Designing a nanobody against CutA

Target sequence: MLVVINVTCRNRKEATVIARALLKKKLVACVNLAPVDSVYWWENKLVTSRETALACKTVARNVHAAMKLIEQLHSYGVPVITVEKVIANKKALDWAANVTNH

Starting nanobody sequence: QVQLVESGGGSAQPGGSLRLSCAVSGSIAGVRRVGWFRQAPGKQRELVARIFSIGGTPNYADSVKGRFTISRDNGWNTVYLQSNSLKPEDSAVYYCNVLRYNEETVEINDYWGQGTQVTVSS

Modelled complex:
Amino acid sequence: MLVVINVTCRNRKEATVIARALLKKKLVACVNLAPVDSVYWWENKLVTSRETALACKTVARNVHAAMKLIEQLHSYGVPVITVEKVIANKKALDWAANVTNH
Amino acid sequence: QVQLVESGGGSAQPGGSLRLSCAVSGSIAGVRRVGWFRQAPGKQRELVARIFSIGGTPNYADSVKGRFTISRDNGWNTVYLQSNSLKPEDSAVYYCNVLRYNEETVEINDYWGQGTQVTVSS
């Protein structure tokens, strides 16, 4: 089962540190980084900020370890980390399984 | 190797204040974050406050926001927790924590102090 782990970071520098850590530990097969404008509740106000979103492709067996590493390195008090199970072409699933930890 | 020694604990009355200090010795290279955790008897250790070397707003547990302030010196040799408006539920052993991260090896090392007791009378 291919999964996508999503998390947003305060900026590209933090996102790059986390992405490189995940890849070097072979917990994910690839990471997409994208700038986003986020709108959210903060201290009873609606606020907007620029963040960097990470979309990390991996396989189910690596999810717990990947989430733990993200939490260890992330500078937010409570980073929101979500996981999506996806239908993927077989070659992409096989590649992700092959390049990541067992 | 990093060694951490907490001080400044003790007894306080409700509404009182204590200033906790954590002396950090050894190599500070690669310090990613420093913080304070606490553990009351029969409870799990919980985050109180922490700051990151990359900057940003310190993280605080909801139970201490507005009452506690974490800070550090410029050299990362001392980390402080100013604990104001103390309540009996703040009674716990307080631990200093330092996380080092090596980007080249992806090594994460957590260091903990021995703890300092804070007791707030009920």

The target is the divalent-cation tolerance protein CutA from Candidatus Buchananbacteria. The site includes the helical residues Lys13, Glu14, Val17, Ala21, Lys24, Lys25, Leu69 and Glu71 to Leu73, the strand residue Trp42, and the loop residues Arg10, Asn11 and His74 to Gly77.

All structures and outcomes here come from computation, and none is measured. Each candidate makes replacements in the nanobody and is compared with the working design, the best so far. Numbering runs sequentially along each chain, without an antibody scheme.

Is binding lost with glycine in place of Asn59 in CDR2? Prediction: yes, binding declines. Neither this candidate nor the starting nanobody has a reliable pose, so contacts cannot say why.

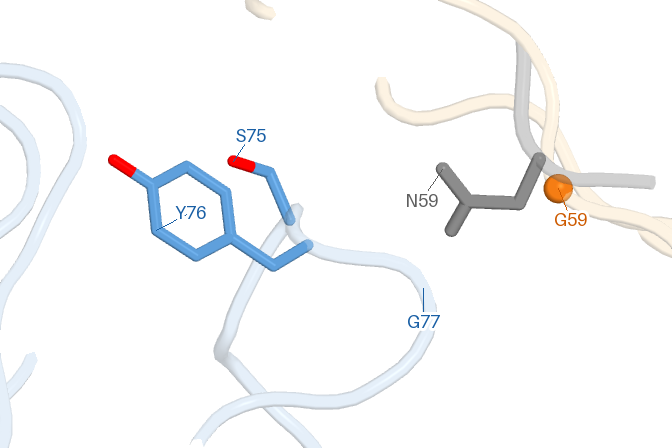
Glycine in place of Asn59 near the target's Ser75, Tyr76 and Gly77, with the old side chain gray, the new orange and target residues blue. Throughout, dashed lines are the polar contacts of just the one model drawn; the description keeps to bonds found in a majority of the models.

Does tyrosine in place of Leu99 in CDR3 make a weaker or stronger partner? Prediction: weaker, it appears. The larger, more polar side chain leaves the placement uncertain.

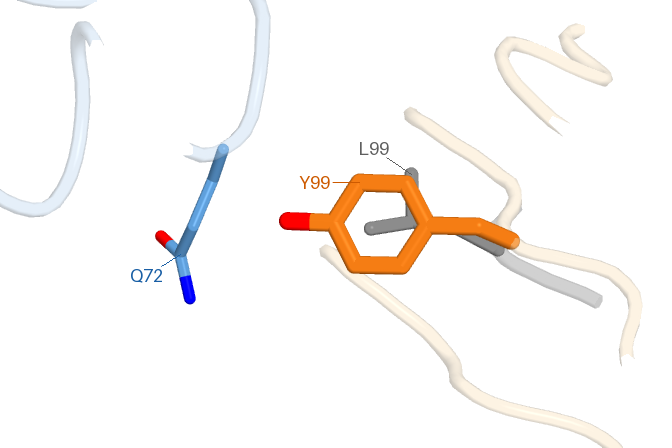
Tyrosine in place of Leu99, with the target's Gln72.

If we introduce alanine in place of Val106 in CDR3, should the binder improve? Prediction: no, expect a decline. Alanine offers less nonpolar surface, but there is no dependable pose to interpret.

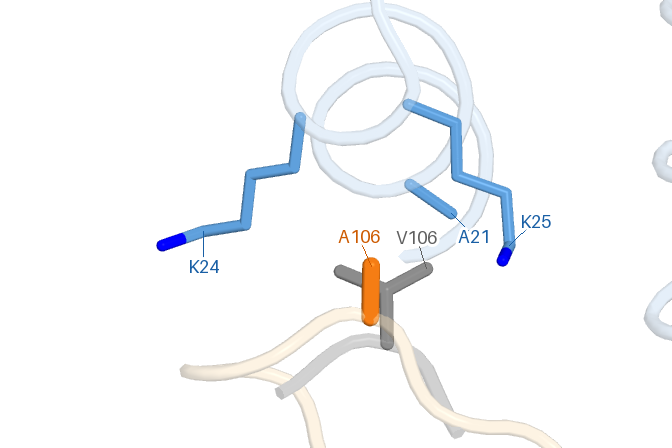
Alanine in place of Val106, with the target's Ala21, Lys24 and Lys25.

Do valine in place of Gly55, aspartate in place of Glu104 and proline in place of Val106 loosen the binder's hold? Prediction: yes, the hold is reduced. These CDR2 and CDR3 changes also give no settled pose, and the starting nanobody remains the working design.

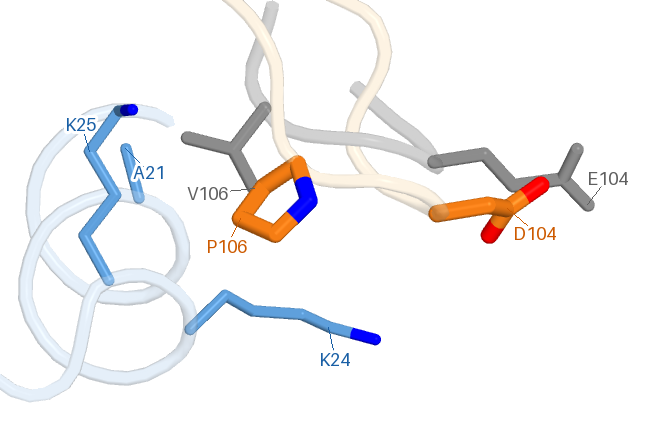
Proline at 106 and aspartate at 104, with the target's Ala21, Lys24 and Lys25.

Does tyrosine in place of Arg32 in CDR1 disrupt association? Prediction: no, association is promoted. A credible pose emerges, with the ring against the target's Val17 and Leu73 and a hydrogen bond to the Leu73 backbone. This nonpolar patch probably suits an aromatic ring better than a charged arginine. Tyr32 is carried forward.

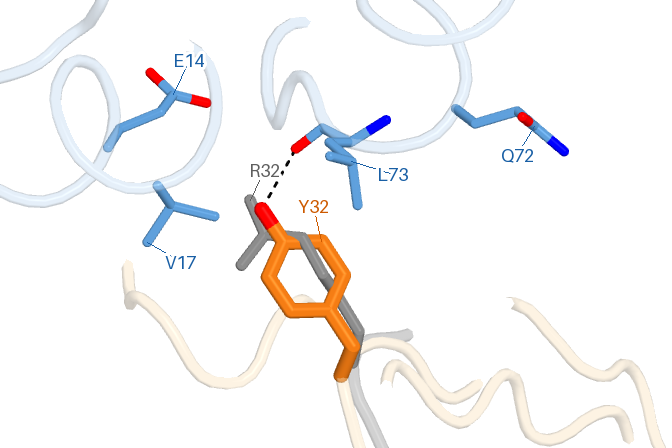
Tyrosine in place of Arg32, with the target's Glu14, Val17, Gln72 and Leu73.

Is binding lost with glutamate in place of Phe52 in CDR2? Prediction: no, it is gained. Phenylalanine lies against the target's His74 and Ser75, glutamate only against Ser75. The binder's Arg33 and Arg50 gain hydrogen bonds to the backbone of those two residues respectively, while its Glu104 loses a salt bridge to the target's Lys24. Removing the ring may let polar groups reach the loop. Glu52 joins the working design.

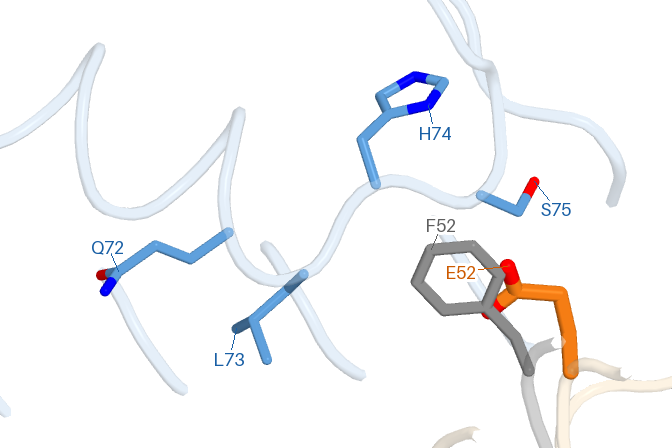
Glutamate in place of Phe52, with the target's Gln72 to Ser75.

Do aspartates in place of Asn102 and Glu104, glycine in place of Val106 and isoleucine in place of Glu107 make a weaker or stronger partner? Prediction: much weaker, with no reliable pose. Of these CDR3 residues, only Val106 has substantial contacts beforehand, with the target's Ala21, Lys24, Lys25 and Leu69. Glycine cannot fill that space, a plausible cause that is not tested alone.

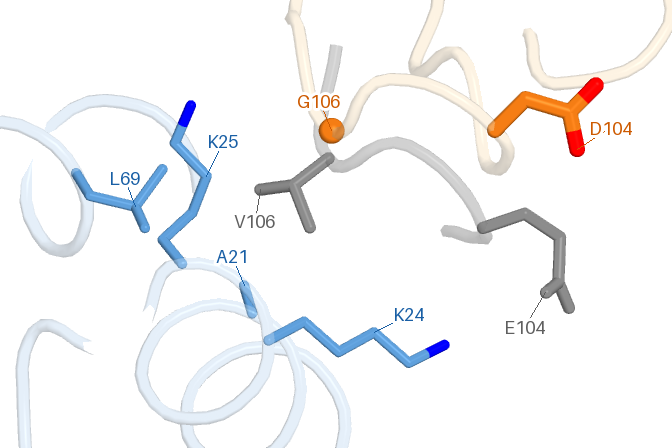
Glycine at 106 and aspartate at 104, overlaid on the earlier pose beside the target's Ala21, Lys24, Lys25 and Leu69.

With serine in place of Glu52, threonine in place of Gly55, tryptophan in place of Thr57 and phenylalanine in place of Leu99, should the binder improve? Prediction: yes, improvement is expected. Ser52 stays against the target's Ser75. Where Gly55 and Thr57 only graze the target's Arg10, Thr55 meets Arg10, Glu14 and Ser75, hydrogen bonding to the last, and Trp57 covers Arg10, Ser75 and Tyr76. Phe99 rests on the target's Leu73, whereas leucine only brushes Gln72.

The binder's Asn59 gains a hydrogen bond to the target's Gly77 backbone, although Arg33 and Arg50 lose their recent bonds and Ile108 leaves the target's Leu73. Fuller coverage may outweigh those losses. All four replacements are kept and share the credit.

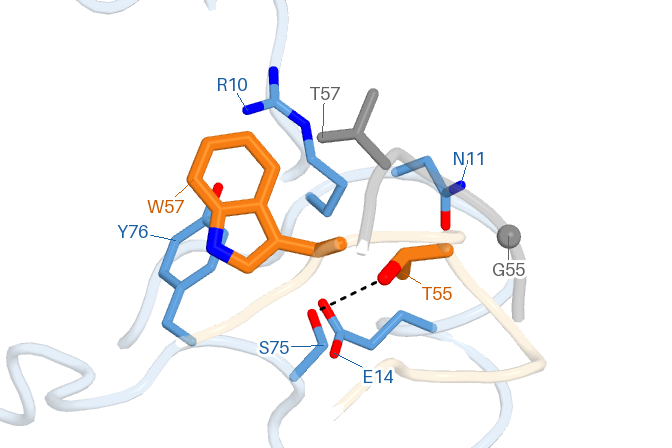
Threonine at 55 and tryptophan at 57, with the target's Arg10, Asn11, Glu14, Ser75 and Tyr76.

Does serine in place of Tyr101 in CDR3 loosen the hold? Prediction: yes, greatly. Tyr101 shares the target's Val17 and Leu73 with the binder's Tyr32, and without it the pose becomes uncertain. Serine is probably too small and polar to cover this patch.

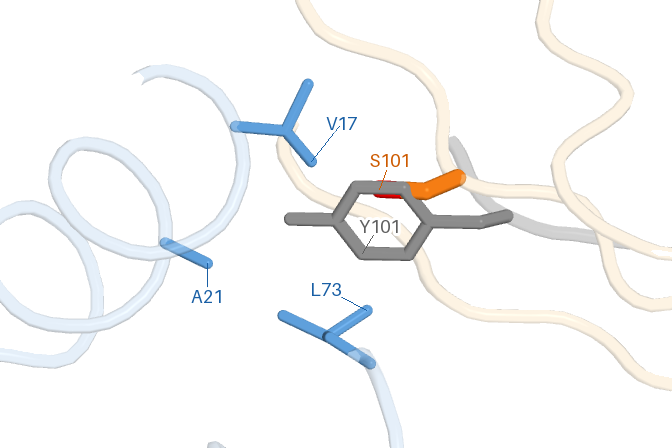
Serine in place of Tyr101, with the target's Val17, Ala21 and Leu73.

Does tyrosine in place of Trp57 in CDR2 disrupt association? Prediction: no, association is essentially unaffected. Both rings lie against the target's Arg10, Ser75 and Tyr76, suggesting that either aromatic face serves. The working design keeps tryptophan.

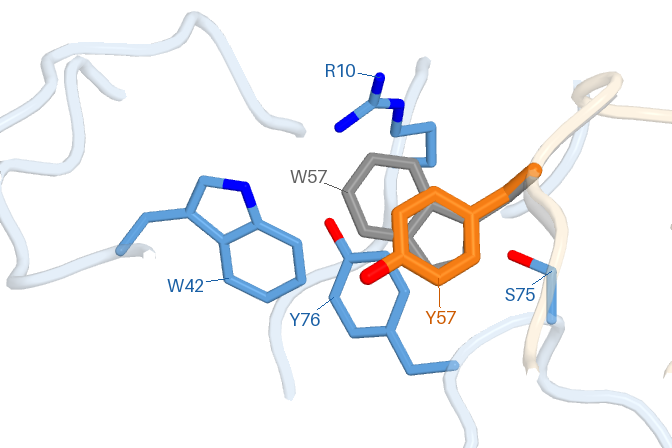
Tyrosine in place of Trp57, with the target's Arg10, Trp42, Ser75 and Tyr76.

Is binding lost with asparagines in place of Ser52, Thr55 and Arg100, and threonine in place of Trp57? Prediction: yes, it declines sharply. Position 52 still meets the target's Ser75 and position 100 stays clear, but 55 and 57 retain only the target's Arg10. The binder's Asn59 loses its bond to the target's Gly77, and Tyr101 leaves the target's Val17. New contacts, including a salt bridge from the binder's Lys65 to the target's Glu43, apparently cannot compensate.

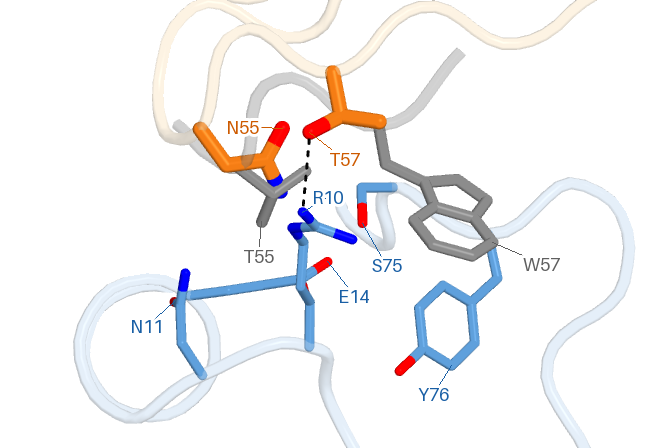
Asparagine at 55 and threonine at 57, with the target's Arg10, Asn11, Glu14, Ser75 and Tyr76.

Do tryptophan in place of Tyr32, glycine in place of Arg50, alanine in place of Ser52 and serine in place of Tyr101 make a weaker or stronger partner? Prediction: far weaker, without a settled pose. Both tyrosines on the nonpolar patch are gone, as is Arg50, which bonds to the target's Tyr76 backbone. Ser101 is already damaging alone, so this says little about the others.

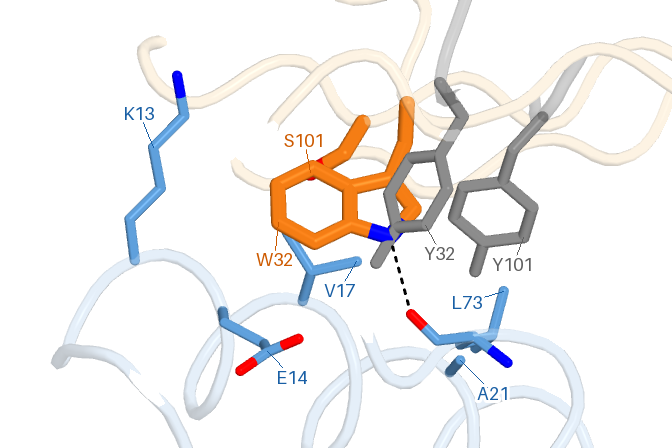
Tryptophan at 32 and serine at 101, with the target's Lys13, Glu14, Val17, Ala21 and Leu73.

If we introduce lysine in place of Arg33 and isoleucines in place of Pro58 and Glu107, should the binder improve? Prediction: yes, expect improvement. In CDR1, Arg33 hydrogen bonds to the target's Gln72 backbone, and lysine reaches the His74 backbone too, as suits an amino group among carbonyls. The binder's Phe99 adds contact with the target's Gln72, while Arg50 loses its bond to the target's Tyr76. Positions 58 and 107 make no lasting contact before or after, but may act indirectly. All three are carried forward.

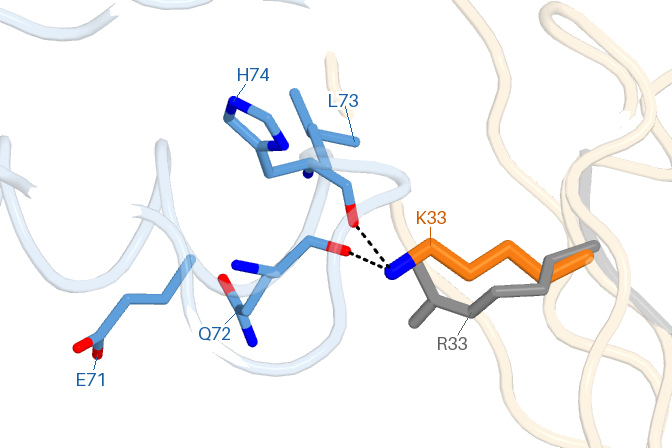
Lysine in place of Arg33, with the target's Glu71 to His74.

Do phenylalanine in place of Tyr32, threonine in place of Ser52, tyrosine in place of Asn59 and glutamate in place of Tyr101 loosen the hold? Prediction: yes, severely, and no trustworthy pose remains. Phenylalanine lacks tyrosine's hydroxyl, glutamate brings charge to the nonpolar patch, and Asn59 is no longer there to bond to the target's Ser75 and Gly77 backbone. Any of these could contribute.

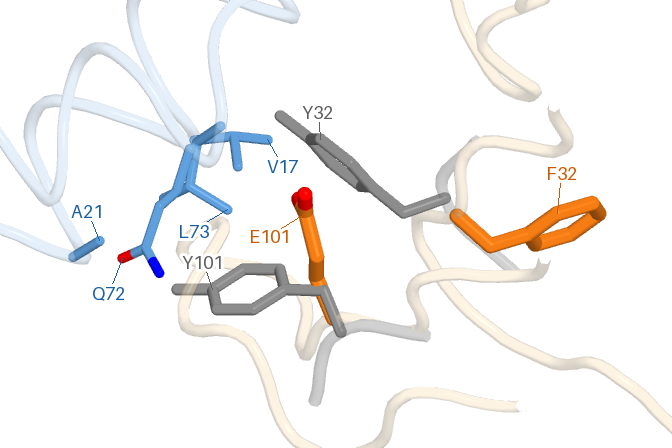
Glutamate at 101 and phenylalanine at 32, overlaid on the earlier pose beside the target's Val17, Ala21, Gln72 and Leu73.

Do arginine in place of Tyr32, proline in place of Thr55, tyrosine in place of Phe99 and leucine in place of Glu103 disrupt association? Prediction: yes, badly, leaving the placement uncertain. Arg32 undoes an earlier gain, and proline lacks threonine's hydroxyl. The other two replacements alter residues that meet the target's Gln72, Leu73 and Lys24, so the cause cannot be singled out.

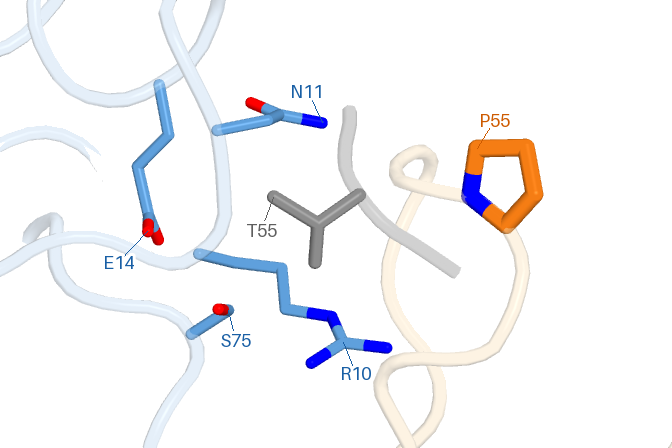
Proline in place of Thr55, overlaid on the earlier pose beside the target's Arg10, Asn11, Glu14 and Ser75.

Is binding lost with alanine in place of Tyr32, threonine in place of Ile54 and tyrosine in place of Asn59? Prediction: yes, it falls steeply. Ala32 no longer reaches the target's Val17 and Leu73, and Thr54 gives up isoleucine's contacts with the target's Lys13 and Glu14. Tyr59 touches the target's Gly77 but loses asparagine's hydrogen bonds. The losses probably add up.

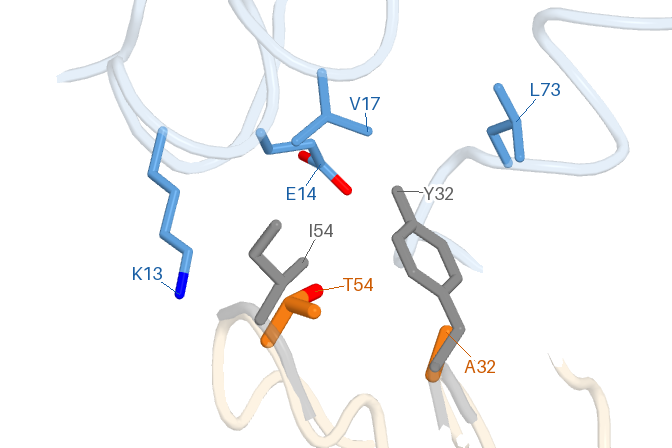
Threonine at 54 and alanine at 32, with the target's Lys13, Glu14, Val17 and Leu73.

Does leucine in place of Thr55 in CDR2 make a weaker or stronger partner? Prediction: much weaker, it appears. Leucine still meets the target's Arg10 and Glu14 but loses both packing and hydrogen bonding with Ser75. This polar spot seems to need threonine's compact shape and hydroxyl.

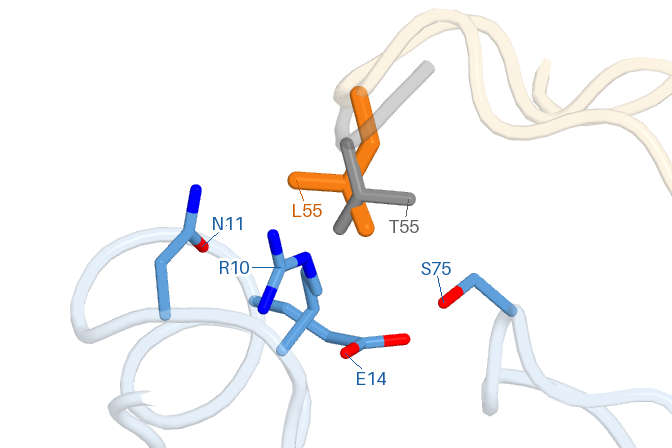
Leucine in place of Thr55, with the target's Arg10, Asn11, Glu14 and Ser75.

The best design overall is the candidate that adds Lys33, Ile58 and Ile107 to the retained Tyr32, Ser52, Thr55, Trp57 and Phe99. It has a confidently modelled interface and is predicted to bind far better than the start.

Final sequence: QVQLVESGGGSAQPGGSLRLSCAVSGSIAGVYKVGWFRQAPGKQRELVARISSITGWINYADSVKGRFTISRDNGWNTVYLQSNSLKPEDSAVYYCNVFRYNEETVIINDYWGQGTQVTVSS

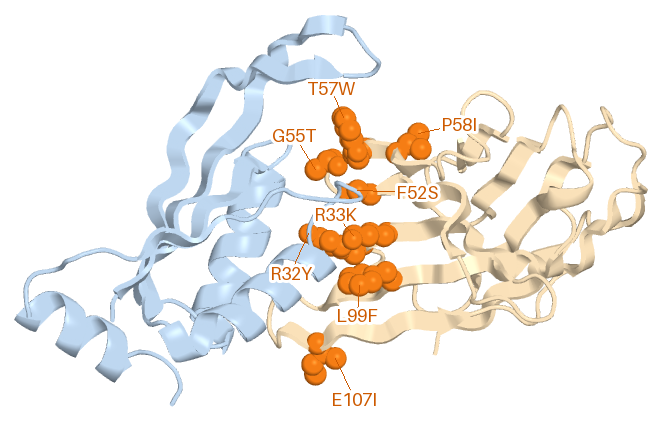
The final complex, with the target pale blue, the binder pale orange and side chains that differ from the start as orange spheres.

The predictions favor a binder that covers the target's Val17 and Leu73 with tyrosines at 32 and 101, flanked by Phe99 and Ile108 on the target's Gln72 and Leu73. Nonpolar Ile54 and Val106 cover nearby helical surface, the first at the target's Lys13 and Glu14, the second at its Ala21, Lys24, Lys25 and Leu69.

Along the target's Gln72 to Gly77, they favor hydrogen-bonding side chains: Lys33 and Asn59 for the backbone, and Thr55 for Ser75. An aromatic ring at 57, tryptophan or tyrosine, suits the target's Arg10 and Tyr76. The clearest things to avoid, each tested alone, are arginine at 32, phenylalanine at 52, leucine at 55 and serine at 101.